User: What is the target?

Model: It is small ribosomal subunit protein bS20, an RNA-binding component of the bacterial ribosome.

User: Here are the sequences.

Target: MATHRSAEKRDRQNKKRRARNAAVKSQTKTEIKKVLAAVESKDGESSERALKAAVRVIKKAASKGVYHKNNASRKVSRLTRKVAALKKA

Starting nanobody: QVQLVESGGGSVQAGGSLRLSCAASGKTFSTEAYGWFRQAPGKEREGVAALLPDFGITYYADSVKGRFTVSLDNAKNTVYLQMNSLKPEDTALYYCAAVNPLRSFVLRVSTYDYWGQGTQVTVSA

In silico complex, binder last:
């Protein structure tokens, strides 16, 4: 059984890690929302700029271990397809 | 096809809480958005909250932001709407909706193809 001090240290580190991961997830969702909003307004140039930014943030989140790499790849692929569908219109 | 069945409605005093459930069945694996809508007597149906399963993204109407939380249990294919700090103006028939593919804004009624029957929420002063 961990000592009282060891348990408190692990709890503090877990809280800090959860807060950091939540911030990265929040930023990632914000960038994804920007892509979706640009696609809705049918602005092709804004959609591509937003997609580029979102892909960068998603891949960075995956490298930090916030998302599994397969999850990140699926998010990127799905967003890319939505922007590509806009161009075919 | 997707079938949606809402439950959990009822009567509660102002300040109370309710959790609505929306059981989804059929071809649910490809659903791109779930939405919660409400309609008070004499008013148009309005978007309340929405969830995009693949992105884990949620949207909320300004009138419910901070009070309502939408979530999804993938194992049960059930969408929830947790409604806290309820007000008399939240009184309405609440509907669950679903769509695939998502082609428009998630809080717009015309975005959604599949609808449940609705569940009544009544908030007394």
């Amino acid at each position: 059984m961990a000592t009282h001090r060891s348990a408190e240290k692990r709890d503090r580190q877990n809280k800090k890690r959860r807060a950091r991961n939540a911030a990265v997830k929040s930023q990632t969702k914000t960038e994804i929302k920007k892509v979706l909003a640009a696609v809705e307004s049918k602005d092709g140039e804004s959609s591509e700029r937003a997609l580029k930014a979102a892909v960068r943030v998603i891949k960075k989140a995956a490298s930090k271990g916030v998302y599994h790499k397969n999850n990140a790849s699926r998010k990127v692929s799905r967003l890319t397809r939505k922007v590509a569908a806009l161009k075919k219109a | 096809q997707v079938q949606l069945v809402e439950s959990g409605g009822g009567s509660v005093q102002a300040g109370g809480s309710l959790r609505l459930s929306c059981a989804a069945s059929g071809k649910t694996f490809s659903t791109e958005a779930y939405g919660w809508f409400r309609q008070a007597p004499g008013k148009e149906r309005e978007g309340v909250a929405a969830l995009l399963p693949d992105f884990g993204i949620t949207y909320y109407a300004d009138s419910v932001k901070g009070r309502f939380t939408v979530s999804l249990d993938n194992a049960k294919n059930t969408v929830y709407l947790q409604m806290n700090s309820l007000k008399p103006e939240d009184t309405a028939l609440y509907y669950c909706a679903a769509v695939n593919p998502l082609r428009s804004f998630v809080l717009r009624v015309s975005t959604y193809d599949y609808w449940g029957q609705g569940t009544q929420v009544t908030v007394s002063a």

Where does the nanobody sit?

Model: It sits on a helical surface where the target's Ile32, Leu36 and Leu79 lie among basic residues, including Lys29, Lys33, Lys75, Arg78 and Lys82, with acidic Glu40 to one side. Numbering is sequential along each chain, without an antibody scheme. All structures and binding effects here are computed predictions, not measurements.

User: What does L52P/I57F/S104R do to the nanobody?

Model: The modelled interaction gets much weaker, and the mutant cannot be placed reliably. In CDR2, Leu52 grazed the target's Leu36, while Ile57 lay against its Lys29, Ile32 and Lys33. Proline may distort the loop, or phenylalanine may crowd it. In CDR3, Ser104 only brushed the target's Glu40.

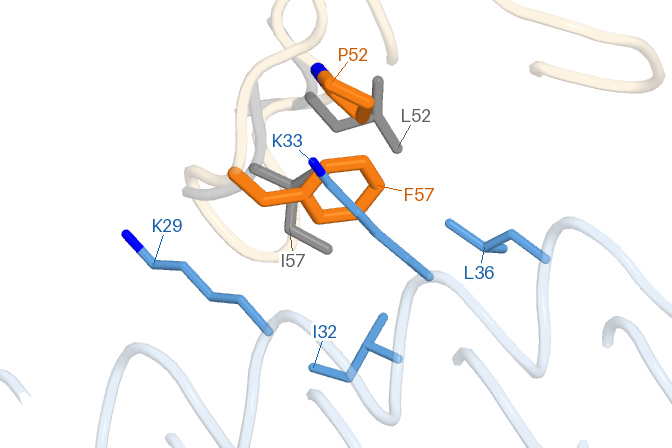
I57F and L52P overlaid on the earlier pose near target Lys29, Ile32, Lys33 and Leu36, with old side chains gray, new ones orange and target residues blue. Each close-up shows one of several predicted models, with close polar atoms joined by dashes; the text follows the consensus of the predictions, so the two can differ.

User: And E32T/F55M/I57V/Y59A?

Model: This is predicted to impair binding severely, leaving no dependable pose. Threonine cannot keep the salt bridge from Glu32 in CDR1 to the target's Lys82. The mutant also loses the rings of Phe55, which nestled against target Ile32, Lys75, Arg78 and Leu79, and Tyr59, which rested on target Lys33. Any of these losses could contribute.

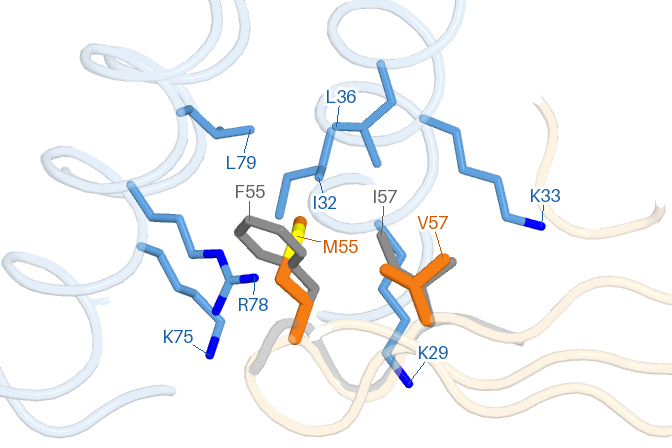
F55M and I57V on the earlier pose, with target Ile32, Lys33, Lys75 and Leu79.

User: What about F55Y/Y59R/F105Y/R108Y?

Model: The modelled interaction gets far weaker, and the nanobody docks differently. Tyr55 now meets target Ile32 and Leu36, while Arg59 hydrogen-bonds to the backbone of target Val39 and Leu86. In CDR3, Phe105 and Arg108 both held the target's Glu40, but their replacements lie near its C-terminus. These new contacts apparently cannot compensate for the old.

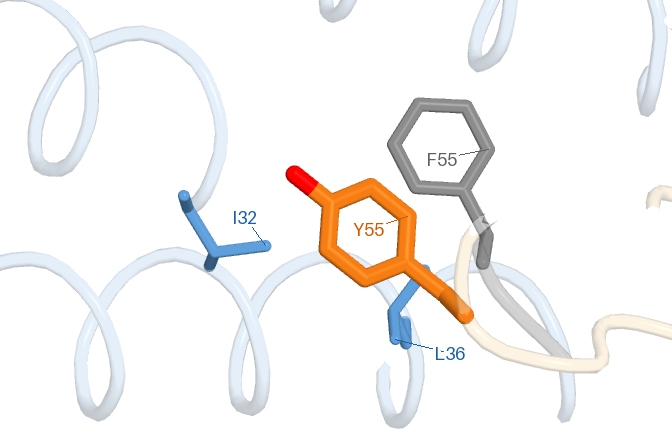
F55Y near target Ile32 and Leu36, with the old binder laid onto the new pose.

User: How does E32W/Y59D fare?

Model: Predicted binding is badly impaired, and the placement is uncertain. Tryptophan removes the charge that paired with target Lys82. Aspartate might seem suited to target Lys33, but it lacks tyrosine's broad face for lying along the lysine's carbon chain.

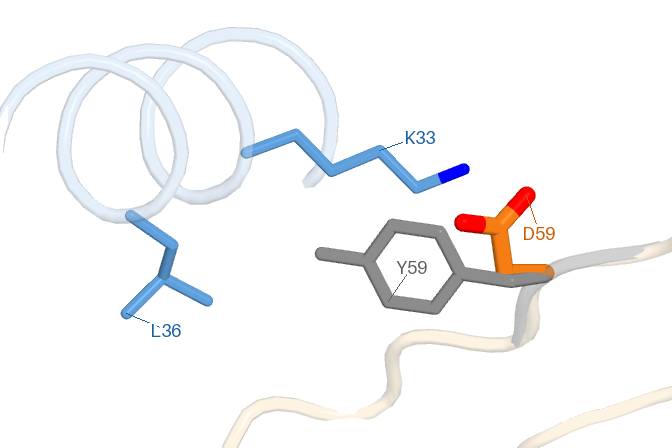
Y59D on the earlier pose, beside target Lys33 and Leu36.

User: What happens with T31V/R108N?

Model: The modelled interaction is essentially unchanged, so the start remains the best design so far. Neither residue at nanobody position 31 makes lasting contact. Arg108's salt bridge to target Glu40 disappears, as does Phe105's backbone hydrogen bond to it, suggesting that both are dispensable.

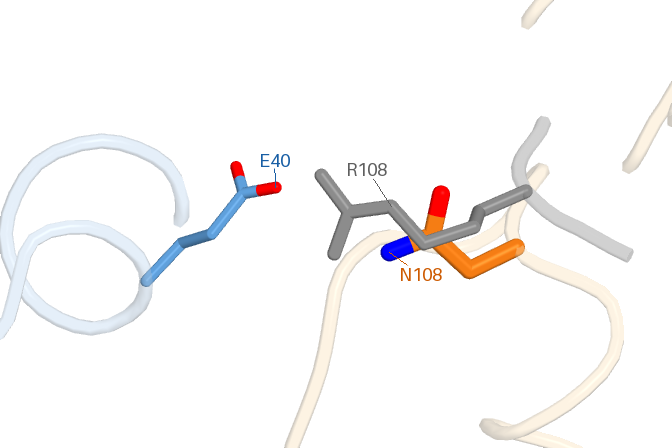
R108N beside target Glu40.

User: And F55I/F105I/R108M?

Model: The modelled interaction weakens sharply, with no trustworthy arrangement. Since the previous mutant tolerated losing Arg108, suspicion falls on the two phenylalanines. Isoleucine is hydrophobic too, but its branched shape may fit poorly where Phe55 lay between the target's helices.

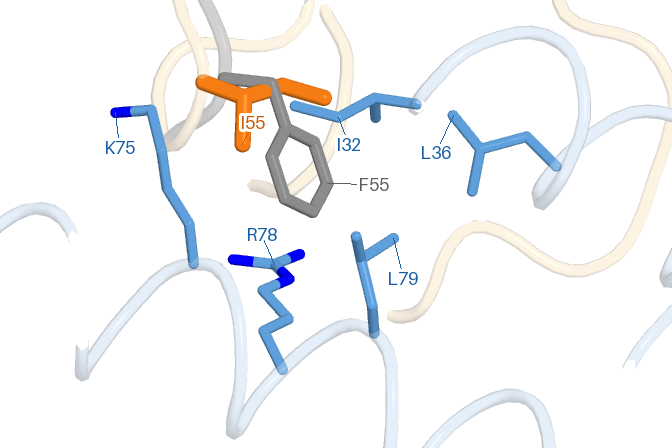
F55I on the earlier pose, among target Ile32, Lys75, Arg78 and Leu79.

User: What does I57L/Y59Q/L102D do?

Model: It is predicted to impair binding greatly, and no convincing complex emerges. The CDR2 mutations reshape the surface that met target Lys29, Ile32 and Lys33. Leu102 in CDR3 hydrogen-bonded to target Lys82 through its backbone, which aspartate could also do unless it shifts the loop.

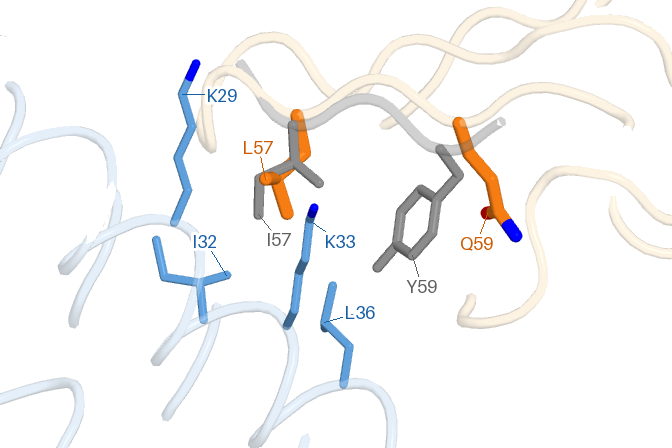
I57L and Y59Q near target Lys29, Ile32 and Lys33.

User: How about F55R/Y59R/L102D?

Model: The modelled interaction becomes much weaker, without a settled pose. Arginines replace the rings that lay against target Lys75, Arg78 and Lys33, so charge repulsion plausibly adds to lost packing. Asp102 recurs, and its own effect remains unclear.

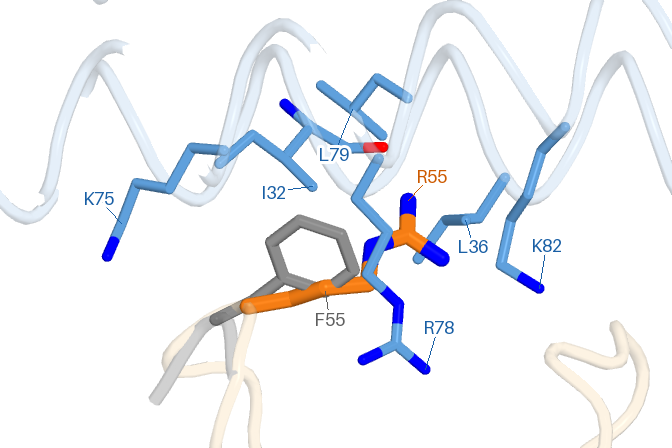
F55R on the earlier pose, near target Ile32, Lys75, Arg78 and Leu79.

User: And F55S/T58E/F105R?

Model: A large loss of binding is predicted, and the docking is unreliable. Serine is too small to cover the patch beneath Phe55, and Arg105 replaces the ring that lay on target Glu40. Thr58 bonded to target Lys33 through its backbone, so glutamate's effect there is harder to judge.

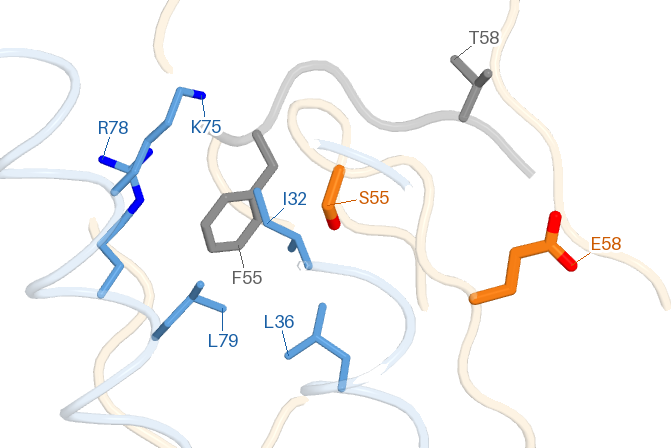
F55S and T58E, with target Ile32, Lys75, Arg78 and Leu79.

User: What about D54M/P101D/F105H/T111E?

Model: The modelled interaction gets stronger, making this the best design so far. In CDR2, Met54 gives up aspartate's salt bridge to target Arg78, but lies along target Arg74, Lys75 and Arg78 and keeps the backbone hydrogen bond to Lys75. The long carbon stems of basic residues can suit a hydrophobic partner.

His105 still rests on target Glu40, without the backbone bond. Asp101 and Glu111 make no persistent contact, though their charge may complement this basic target. No single mutation can be credited.

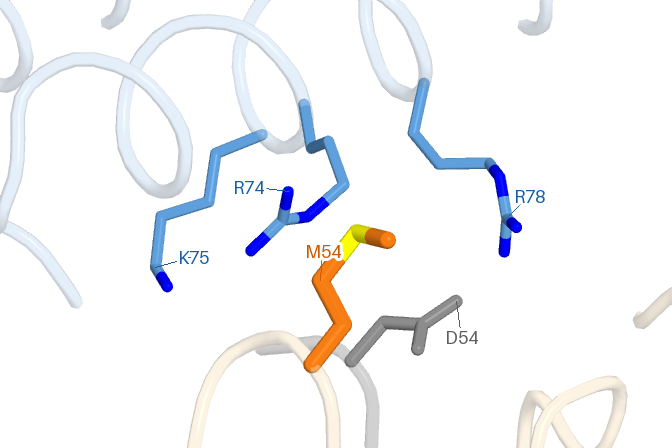
D54M against target Arg74, Lys75 and Arg78.

User: From that design, what does M54L/I57V/Y59F/S104P do?

Model: Predicted binding stays about level, and the mutations are not kept. Leu54 reproduces methionine's contacts, and Val57 loses touch with target Ile32. Phe59 lies against target Lys33 and Leu36, while Pro104 meets target Val39 and Glu40. Tyr59's hydroxyl seems unnecessary here, although gains and losses could be cancelling.

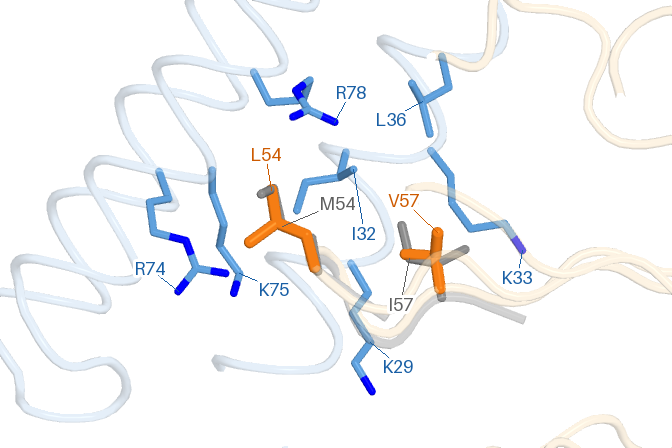
M54L and I57V, with target Lys29, Lys33, Arg74, Lys75 and Arg78.

User: And F29S/I57V/S104G?

Model: This mutant is predicted to improve binding and becomes the best design so far. The contacts do not explain why. Nanobody position 29 stays off the interface, Val57 keeps target Lys29 and Lys33 but loses Ile32, and Gly104 skims target Glu40 as serine did. A change in loop flexibility is one possibility.

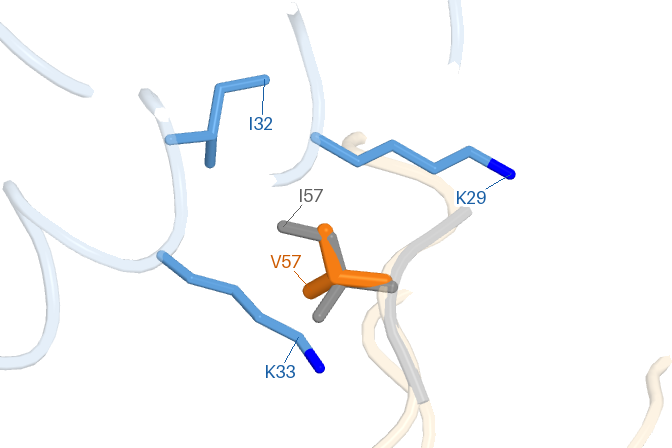
I57V beside target Lys29, Ile32 and Lys33.

User: What happens on adding V99L/R103M?

Model: The modelled interaction strengthens, and both CDR3 mutations join the best design so far. Arg103 only grazed target Lys42, whereas Met103 settles against target Val39, Lys82 and Leu86. The nanobody's Asp101 also gains a salt bridge to that Lys82. Swapping a positive charge for a flexible hydrophobic chain plausibly suits this patch, though Leu99 could help indirectly despite making no stable contact.

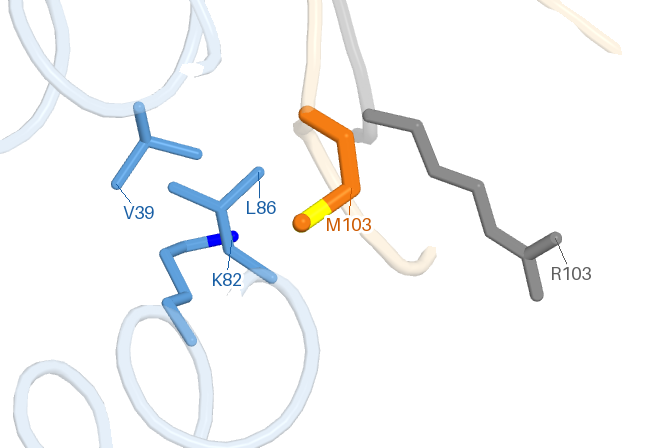
R103M against target Val39, Lys82 and Leu86.

User: How does E32T/Y59N/L102G/G104N compare?

Model: It is predicted to impair binding heavily, leaving the pose undetermined. The nanobody's Glu32 by now pairs with both Arg78 and Lys82 of the target, which neutral threonine cannot do. Asn59 removes the ring on target Lys33, Gly102 may loosen the backbone that bonds to Lys82, and Asn104 adds bulk near target Glu40.

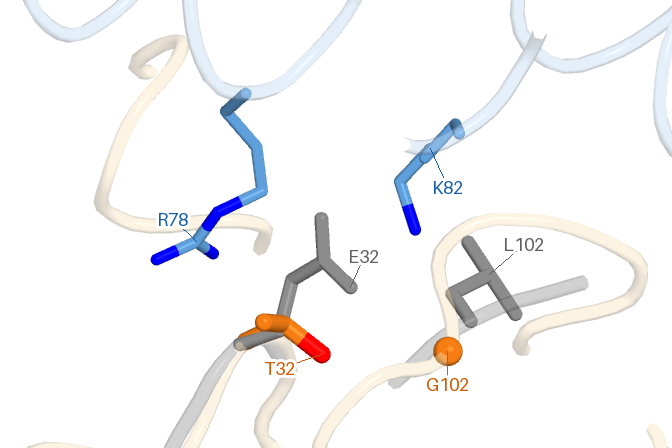
E32T and L102G on the earlier pose, near target Arg78 and Lys82.

User: What about F55H/Y59I/D101S/H105D?

Model: The modelled interaction gets far weaker, with no credible placement. His55 keeps a ring but is smaller and more polar than phenylalanine, and Ile59 loses the flat face on target Lys33. Ser101 cannot form the salt bridge to target Lys82, and Asp105 may be repelled by target Glu40.

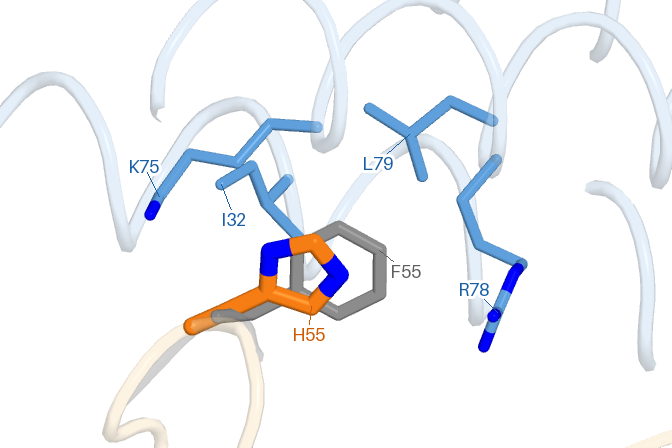
F55H on the earlier pose, among target Ile32, Lys75, Arg78 and Leu79.

User: And F55I/V57D/Y59F?

Model: Predicted binding is greatly impaired, and the complex is poorly defined. Phe59 was tolerated in an earlier mutant, so the other mutations are likelier causes. Ile55 again removes the central ring, while Asp57 puts a charge where valine made nonpolar contact with target Lys29 and Lys33.

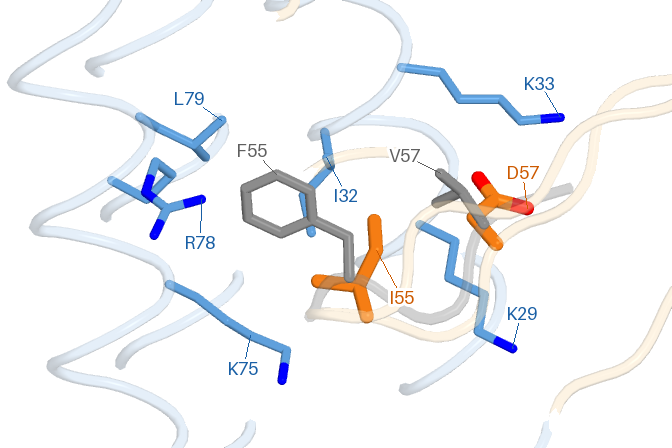
F55I and V57D on the earlier pose, with target Lys29, Ile32, Lys33 and Leu79.

User: What does L52F/G104K do?

Model: The modelled interaction weakens substantially. Phe52 presses more fully on target Leu36 than leucine did, and the nanobody's Phe55 now reaches Leu36 too. However, Lys104 only brushes target Glu40, and Asp101 loses its salt bridge to target Lys82. The added bulk or positive charge may disturb CDR3, outweighing the extra packing.

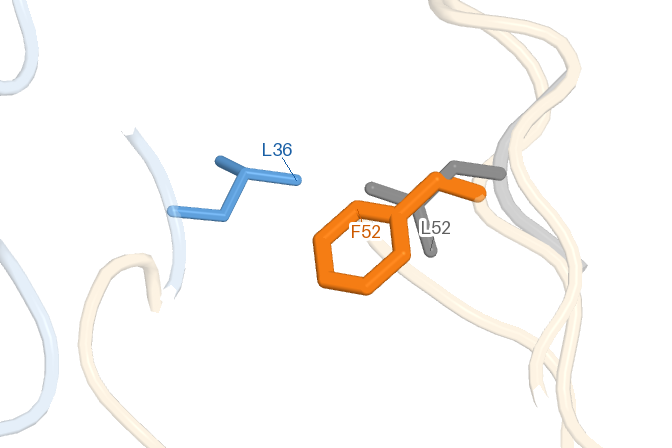
L52F beside target Leu36.

User: How about F55K/H105R?

Model: This is predicted to impair binding severely, and no pose stands out. Lys55 would trade phenylalanine's packing for a positive charge near target Lys75 and Arg78. Arg105 could in principle pair with target Glu40, but nothing shows that it does.

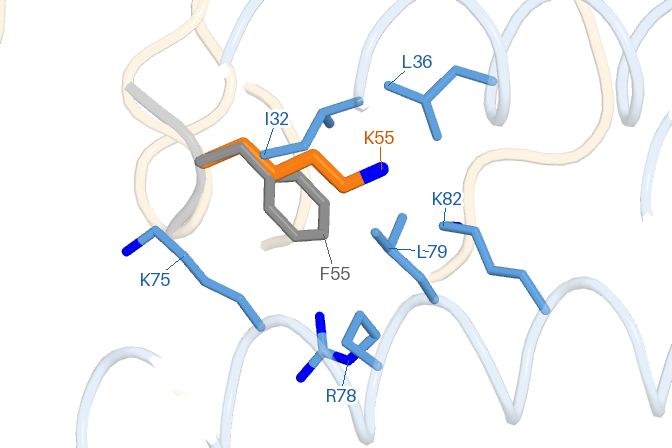
F55K on the earlier pose, near target Ile32, Lys75, Arg78 and Leu79.

User: Which design is best overall?

Model: It is the one carrying F29S/D54M/I57V/V99L/P101D/R103M/S104G/F105H/T111E. Its modelled interaction is much stronger than the starting design's, and its interface is confidently predicted.

Final nanobody: QVQLVESGGGSVQAGGSLRLSCAASGKTSSTEAYGWFRQAPGKEREGVAALLPMFGVTYYADSVKGRFTVSLDNAKNTVYLQMNSLKPEDTALYYCAALNDLMGHVLRVSEYDYWGQGTQVTVSA

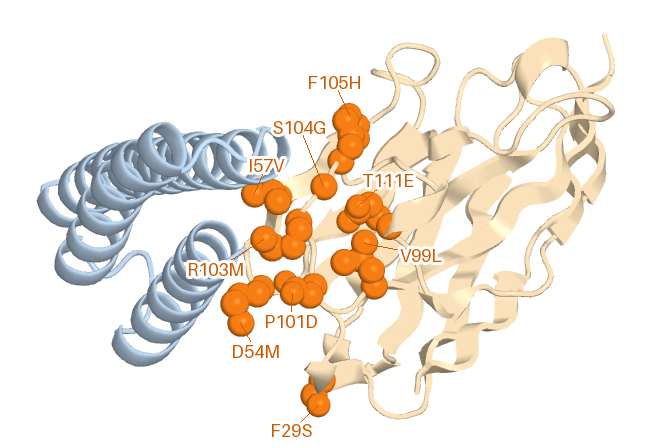
The final complex, with the target pale blue, the binder pale orange and side chains that differ from the start as orange spheres.

User: So what does this target want from a binder?

Model: The predictions favor hydrophobic packing supported by well-placed acids. In CDR2, that means Phe55 against target Ile32, Lys75, Arg78 and Leu79, methionine or leucine at 54 along the basic side chains, valine or isoleucine at 57, and an aromatic ring at 59 on target Lys33. The backbone at nanobody positions 54, 56, 58 and 102 supplies hydrogen bonds.

Around target Lys82, they favor the nanobody's acidic Glu32 and Asp101, with hydrophobic Met103 reaching target Val39 and Leu86. Histidine or phenylalanine at nanobody position 105 can rest on target Glu40, where a salt bridge appears optional.

They disfavor replacing Phe55 or Glu32, losing the ring at 59, adding positive charge to CDR2, and combining a bulkier residue at 52 with lysine at 104. Every mutant carried several mutations, so these preferences are inferred from patterns and remain untested one position at a time.